Antibody Fv variants against a peptidase C-terminal domain protein from Vallitalea

A strand glutamate among tyrosines marks the site that this antibody Fv is modelled to occupy on its target, a peptidase C-terminal archaeal/bacterial domain-containing protein from Vallitalea. All structures and outcomes here are computed predictions, and none has been checked by experiment.

Target sequence: MKKILGLILAGSLILSQGMIANAATREYIEDENNDTRATADKYNVYESNTYVYGTVNGYDDTDYFKLVATTSGEMDIDLYFDKASSDIDIDFYVYDSSEDILTKISNCDGSDNYRTNVDENDYVYVRVDYDGGNLAEPYELCFDMD

Starting Fv: VH: QVQLQESGPGLVKPSETLSLTCTVSGFSSSLYDIHWVRQAPGKGLEWLGVIYSSGDISYNTPFTSRLTISVDTSKNQFSLKLSSVTAADTAVYYCARSIPGHMDHWGQGTLVTVSS VL: EIVLTQSPDFQSVTPKEKVTITCRASQSVSKSLHWYQQKPDQSPKLLIKHGKHSASGIPSRFSGSGSGTDFTLTINSLEAEDAATYYCQQSYGAESTFGQGTKLEIK

Numbering runs sequentially along each chain and follows no antibody scheme. In the starting design, the glutamate, target E140, forms a salt bridge with light-chain K49 and hydrogen bonds with light-chain H50 and heavy-chain H102. Target Y51, Y53 and Y80 provide packing surfaces around it. Each mutant is made from and compared with the baseline, the best design so far.

Mutant 1. Heavy-chain S53→I in CDR-H2 and P100→K in CDR-H3 are predicted to weaken binding greatly. The serine only grazes target residues 136 to 138, whereas the proline rests against target Y80, F81 and E140. No reliable pose emerges. A long, charged lysine may fit poorly against the aromatic rings, although the isoleucine could also be responsible.

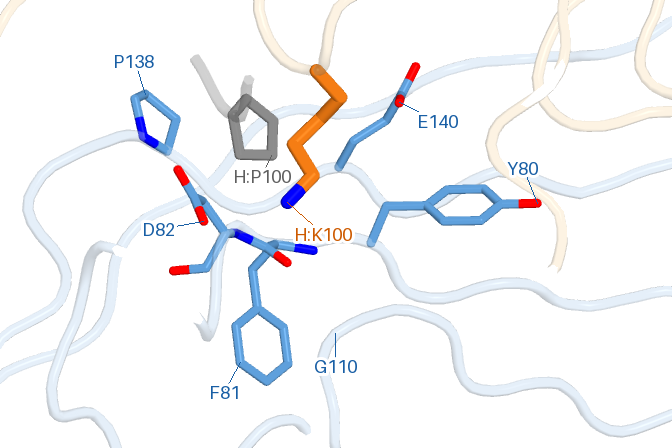
Heavy-chain P100→K is shown near target Y80, F81 and E140, with the old side chain in gray, the new one in orange and target residues in blue. These views use one predicted model apiece and draw its polar contacts as dashes; the text follows the consensus of the predictions, so the two can differ.

Mutant 2. Heavy-chain S30→T in CDR-H1 and light-chain S30→D in CDR-L1 are expected to hurt. The heavy-chain serine has no stable target contact, and the light-chain serine just reaches target S111. The mutant cannot be placed with confidence, so contacts explain little, but an added carboxylate may be repelled by this acidic target.

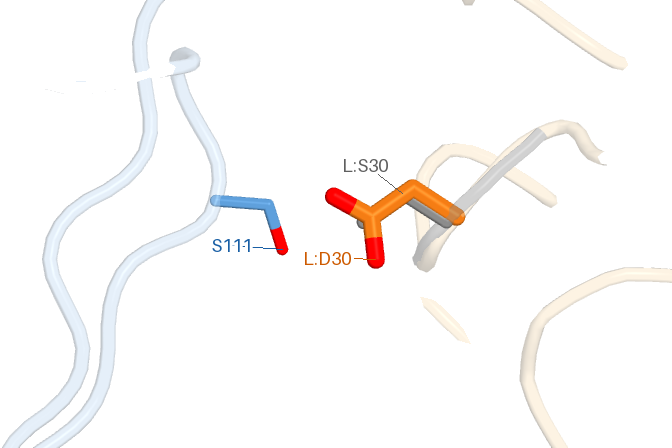
Light-chain S30→D is shown beside target S111.

Mutant 3. Heavy-chain P100→V alone is predicted to leave binding about the same. Valine, also small and nonpolar, keeps the packing against target Y80, F81 and E140 and adds Y139. The pose shifts, separating heavy-chain D33 from the like charge of target E137 but costing heavy-chain Y52 its packing on target S85. These effects may cancel, and the baseline keeps proline.

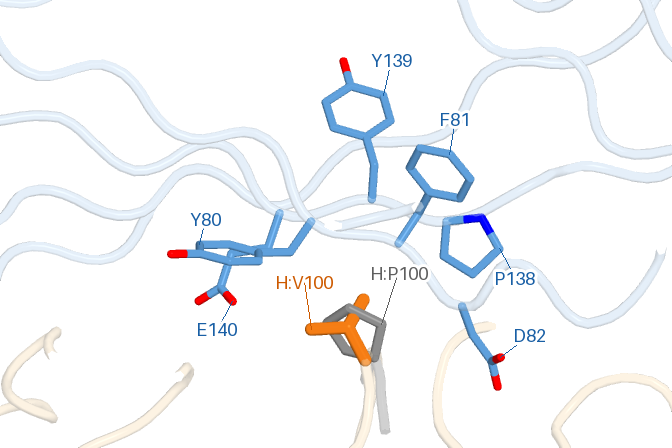
Heavy-chain P100→V is shown with target Y80, F81, Y139 and E140.

Mutant 4. Combining heavy-chain Y52→H in CDR-H2 with I99→W in CDR-H3 is predicted to weaken binding. In the baseline, the tyrosine packs against and hydrogen-bonds to target S85, while the isoleucine lies on target Y53 and P138. The mutant has no dependable pose. Tryptophan may be too bulky, or histidine too short to replace the tyrosine.

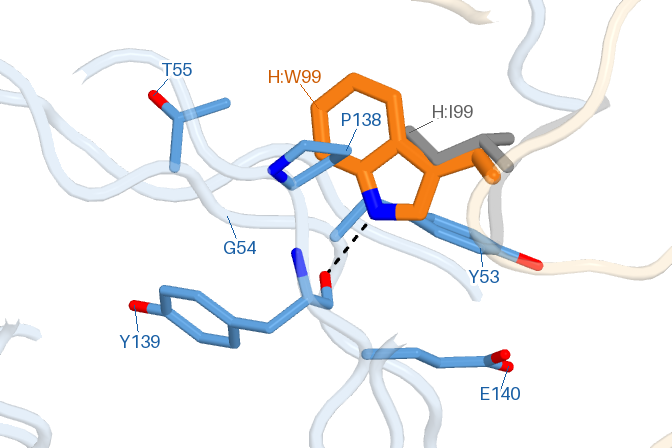
Heavy-chain I99→W is shown with target Y53, P138 and neighbouring residues.

Mutant 5. Heavy-chain Y52→P with light-chain K31→I in CDR-L1 is expected to hurt severely. The original residues contact target S85 and S111, respectively, and the placement of their replacements is uncertain. Proline removes an aromatic ring and may distort CDR-H2, while isoleucine removes a positive charge facing an acidic protein. Either could account for the loss.

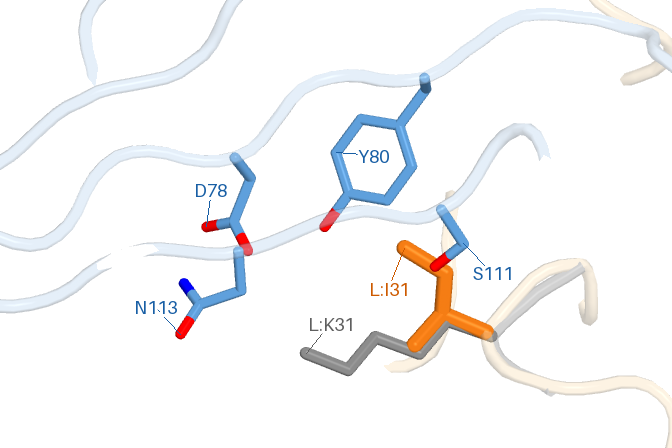
Light-chain K31→I, laid onto the baseline pose, is shown with target D78, Y80, S111 and N113.

Mutant 6. Light-chain Y92→K and A94→K, both in CDR-L3, are predicted to strengthen binding. Both original residues only brush target A84. Light-chain K94 now packs against that helical alanine, and K92 lightly touches target D109 as well as A84. Longer reach and complementary charge are plausible reasons, though neither lysine forms a salt bridge and neither is introduced alone. Both enter the baseline.

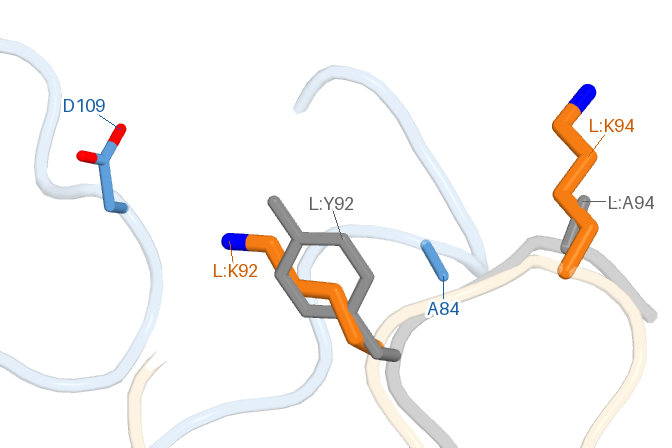
Light-chain Y92→K and A94→K are shown with target A84 and D109.

Mutant 7. Light-chain K49→F in the framework, together with the light-chain reversion K92→Y, is predicted to weaken binding sharply. In the baseline, K49 forms salt bridges with target E27 and E140, lies against Y51 and hydrogen-bonds to Y53. Phenylalanine can supply none of the polar interactions, which probably matters more than the faint contacts of light-chain K92. The paired substitutions and the lack of a reliable pose leave this unconfirmed.

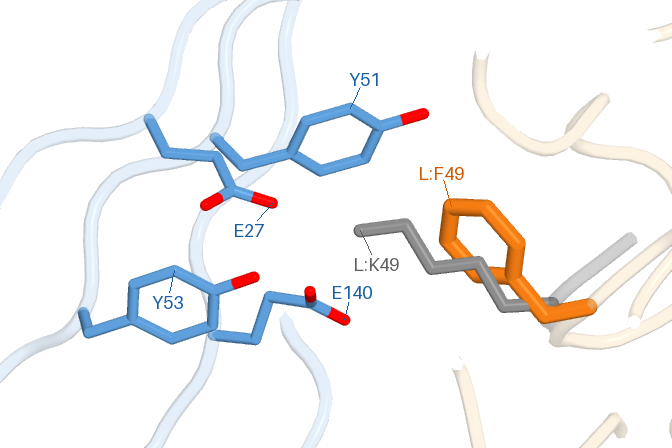
Light-chain K49→F is shown with target E27, Y51, Y53 and E140.

Mutant 8. Light-chain S91→M in CDR-L3 is expected to make little difference. Although the pose moves, methionine only skims target D82, as serine does. The longer nonpolar side chain apparently finds nothing useful beside this carboxylate, and it is not kept.

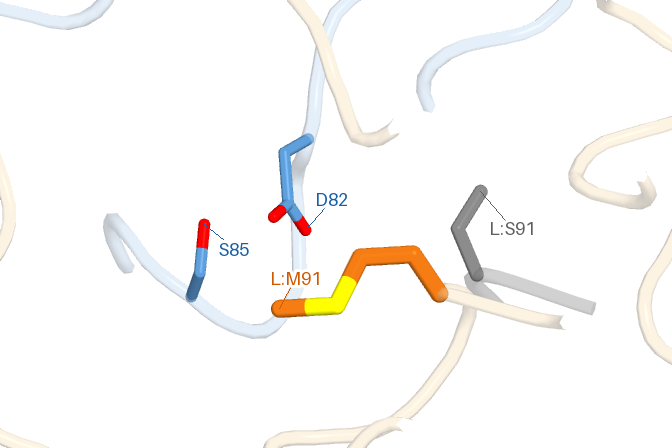
Light-chain S91→M is shown with target D82 and S85.

Mutant 9. With light-chain S56→N in CDR-L2, predicted binding is essentially unchanged. Serine makes marginal contact with target T25 and E27, whereas asparagine hydrogen-bonds to the T25 backbone. Such a bond may do little more than replace one to water. The baseline keeps serine.

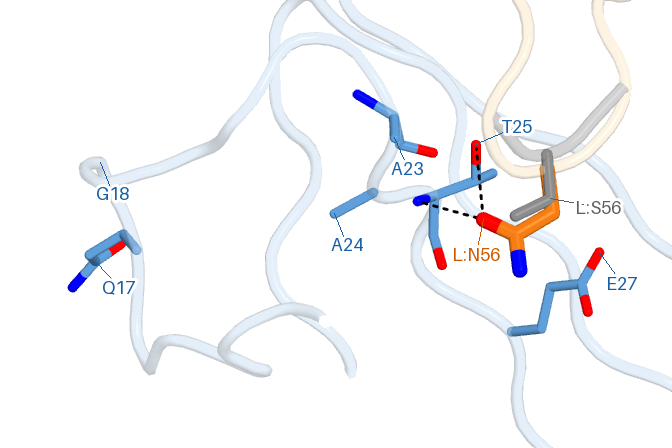
Light-chain S56→N is shown with target T25, E27 and nearby residues.

Mutant 10. Light-chain H50→V and S54→L, both in CDR-L2, are expected to hurt greatly. The histidine lies against target Y80 and hydrogen-bonds to E140, and the serine has a backbone hydrogen bond with target Y51. No trustworthy pose is obtained. Valine lacks both the ring and the polar nitrogens of histidine, a likely cost, though leucine may also disturb the loop.

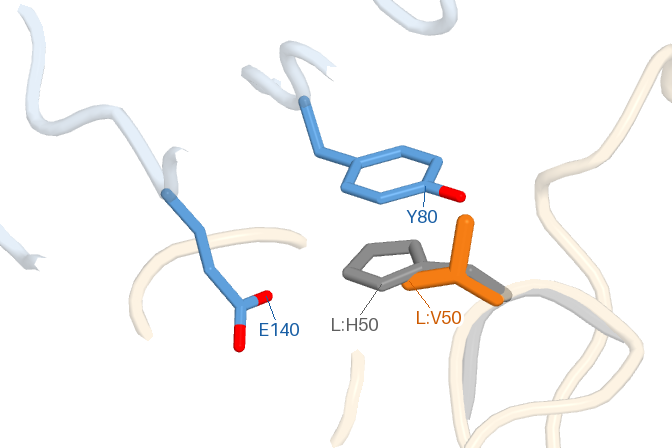
Light-chain H50→V, laid onto the baseline pose, is shown with target Y80 and E140.

Mutant 11. Heavy-chain D56→H in CDR-H2 and light-chain H50→W are predicted to weaken binding. Heavy-chain position 56 loses its slight contact with target S85 and N134. Tryptophan preserves the packing on target Y80 and the hydrogen bond to E140, but the pose shifts: heavy-chain I99 comes off target P138, and heavy-chain P100 off target Y80 and E140. The larger ring may hold its own contacts at the expense of CDR-H3, although its effect is not isolated.

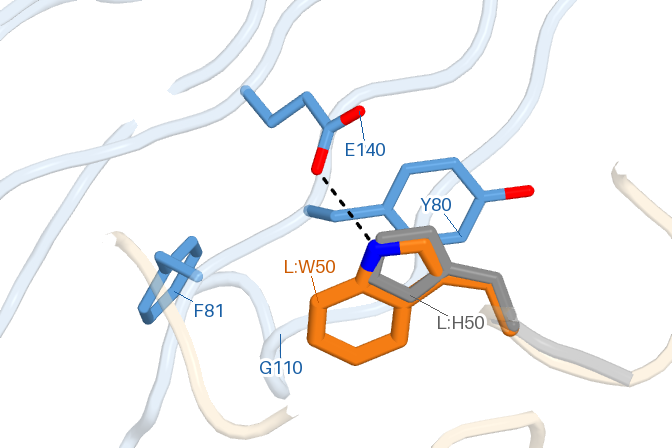
Light-chain H50→W is shown with target Y80, F81 and E140, with the baseline laid onto the new pose.

Mutant 12. Heavy-chain G26→L in CDR-H1 and heavy-chain Y52→F are expected to be roughly neutral. Position 26 makes no lasting target contact with either residue. Phenylalanine packs against target S85 just as tyrosine does, suggesting that the hydroxyl is dispensable in this baseline. Neither substitution is carried forward.

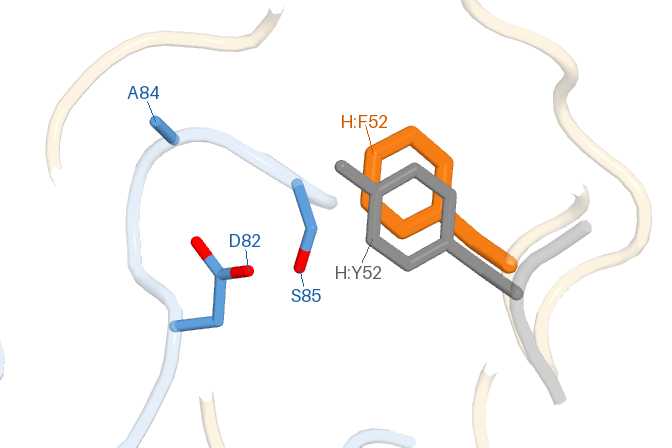
Heavy-chain Y52→F is shown with target D82, A84 and S85.

Mutant 13. Heavy-chain L31→N in CDR-H1 is expected to hurt. Leucine lightly touches target G54, T55 and P138. In a shifted pose, asparagine instead hydrogen-bonds to the backbone of target I4, near the N terminus. A bond to this possibly mobile segment seems a poor exchange for even slight nonpolar contact at the main site.

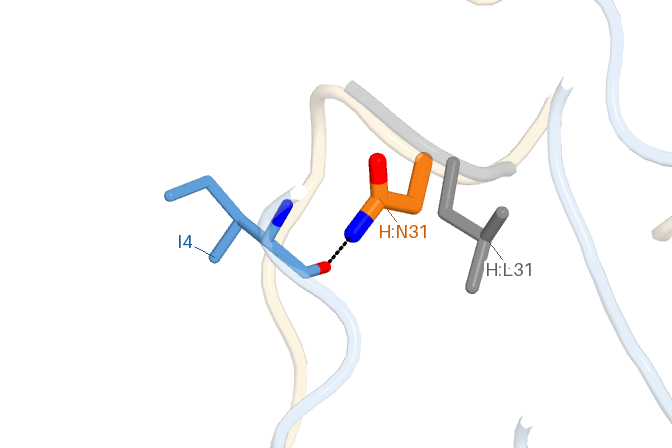
Heavy-chain L31→N is shown with target I4, with the baseline laid onto the new pose.

Mutant 14. Light-chain S56→K in CDR-L2 and G93→T in CDR-L3 are predicted to strengthen binding. Their own contacts remain faint: lysine adds target Y51 to T25 and E27, and threonine, like glycine, grazes target A84. The pose shifts, however, giving target D78 a salt bridge with light-chain K52 and a hydrogen bond with light-chain H53. These indirect gains may outweigh the approach of that K52 to the positive charge of target R115. Both substitutions join the baseline, with their separate shares unknown.

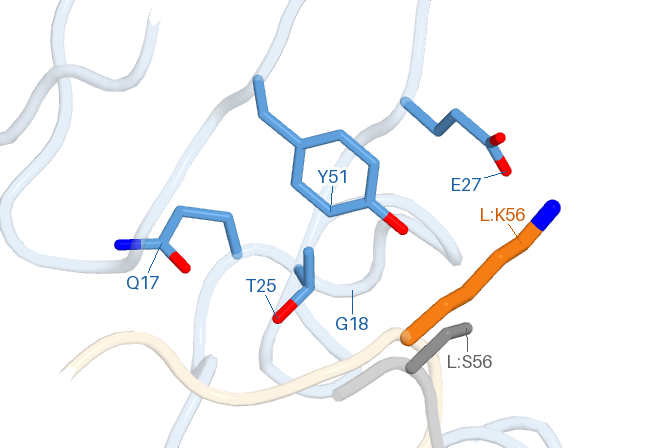
Light-chain S56→K is shown with target T25, E27 and Y51.

Mutant 15. Heavy-chain I99→Y alone is predicted to weaken binding greatly. Isoleucine sits against target Y53 and P138, and with tyrosine the complex has no reliable pose. Together with mutant 4, which carries tryptophan here, this suggests that the space suits a branched aliphatic side chain better than a large ring.

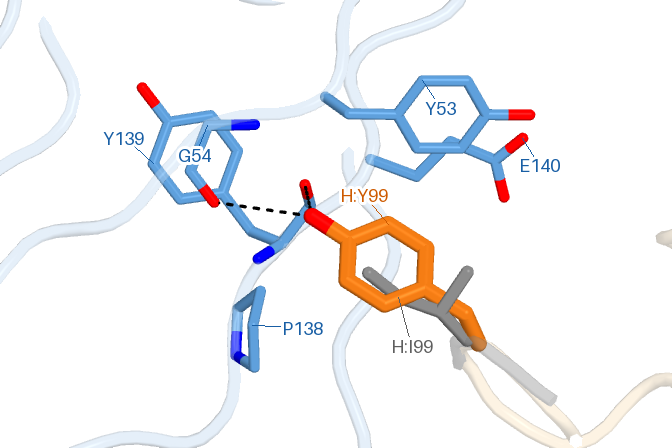
Heavy-chain I99→Y is shown with target Y53, P138, Y139 and E140.

Mutant 16. Heavy-chain P100→V, repeated on the current baseline, is expected to help and is kept. Valine retains the packing on target F81 and E140 and exchanges Y80 for Y139. Heavy-chain H102 moves its hydrogen bond from target E140 to Y53, and light-chain K56 gains a backbone hydrogen bond with target Y51. Because the same substitution is neutral in mutant 3, its benefit appears to depend on the intervening light-chain substitutions, perhaps through the altered pose.

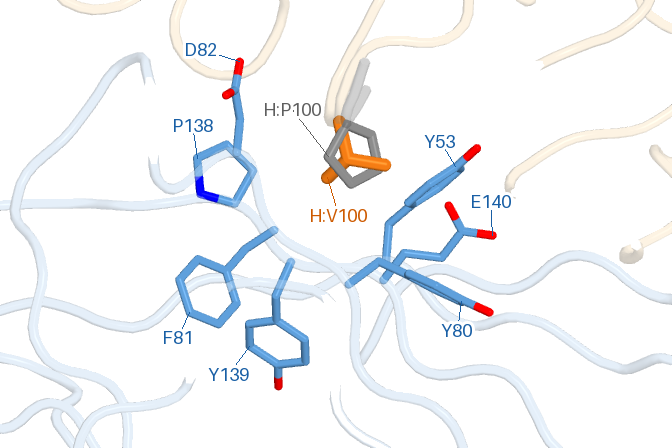
Heavy-chain P100→V is shown with target Y53, Y80, F81, Y139 and E140.

Mutant 16 is the best design overall, carrying heavy-chain P100→V and light-chain S56→K, Y92→K, G93→T and A94→K. It is predicted to bind far better than the starting Fv, and its interface is modelled with moderate confidence.

Final Fv: VH: QVQLQESGPGLVKPSETLSLTCTVSGFSSSLYDIHWVRQAPGKGLEWLGVIYSSGDISYNTPFTSRLTISVDTSKNQFSLKLSSVTAADTAVYYCARSIVGHMDHWGQGTLVTVSS VL: EIVLTQSPDFQSVTPKEKVTITCRASQSVSKSLHWYQQKPDQSPKLLIKHGKHSAKGIPSRFSGSGSGTDFTLTINSLEAEDAATYYCQQSKTKESTFGQGTKLEIK

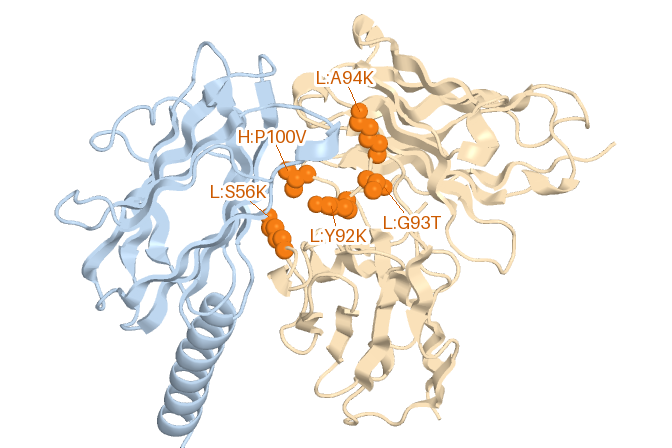
The whole final complex is shown with the target in pale blue, the Fv in pale orange and the side chains that differ from the start as orange spheres.

The predictions favor a binder that offers polar partners to target E140 while packing against the surrounding tyrosines. Light-chain K49 supplies the positive charge, and light-chain H50 a modestly sized ring that can hydrogen-bond. Light-chain K52 and H53 extend this surface, the lysine pairing with target D76 and D78 and the histidine bonding to target N49, D78 and Y80.

In CDR-H3, compact nonpolar side chains are preferred: isoleucine at heavy-chain position 99 against target Y53 and P138, and proline or valine at heavy-chain position 100 against target F81 and E140, with valine ahead alongside the final light chain. Either tyrosine or phenylalanine at heavy-chain position 52 covers target S85. At the rim, lysines at light-chain positions 56, 92 and 94 appear to suit the acidic target, although each is introduced as part of a pair.

The predictions argue against a large aromatic at heavy-chain position 99 and asparagine at heavy-chain position 31. Less certainly, since the evidence comes from double mutants, they also disfavor replacing light-chain K31, K49 or H50, placing lysine at heavy-chain position 100, placing histidine or proline at heavy-chain position 52, and adding negative charge to CDR-L1.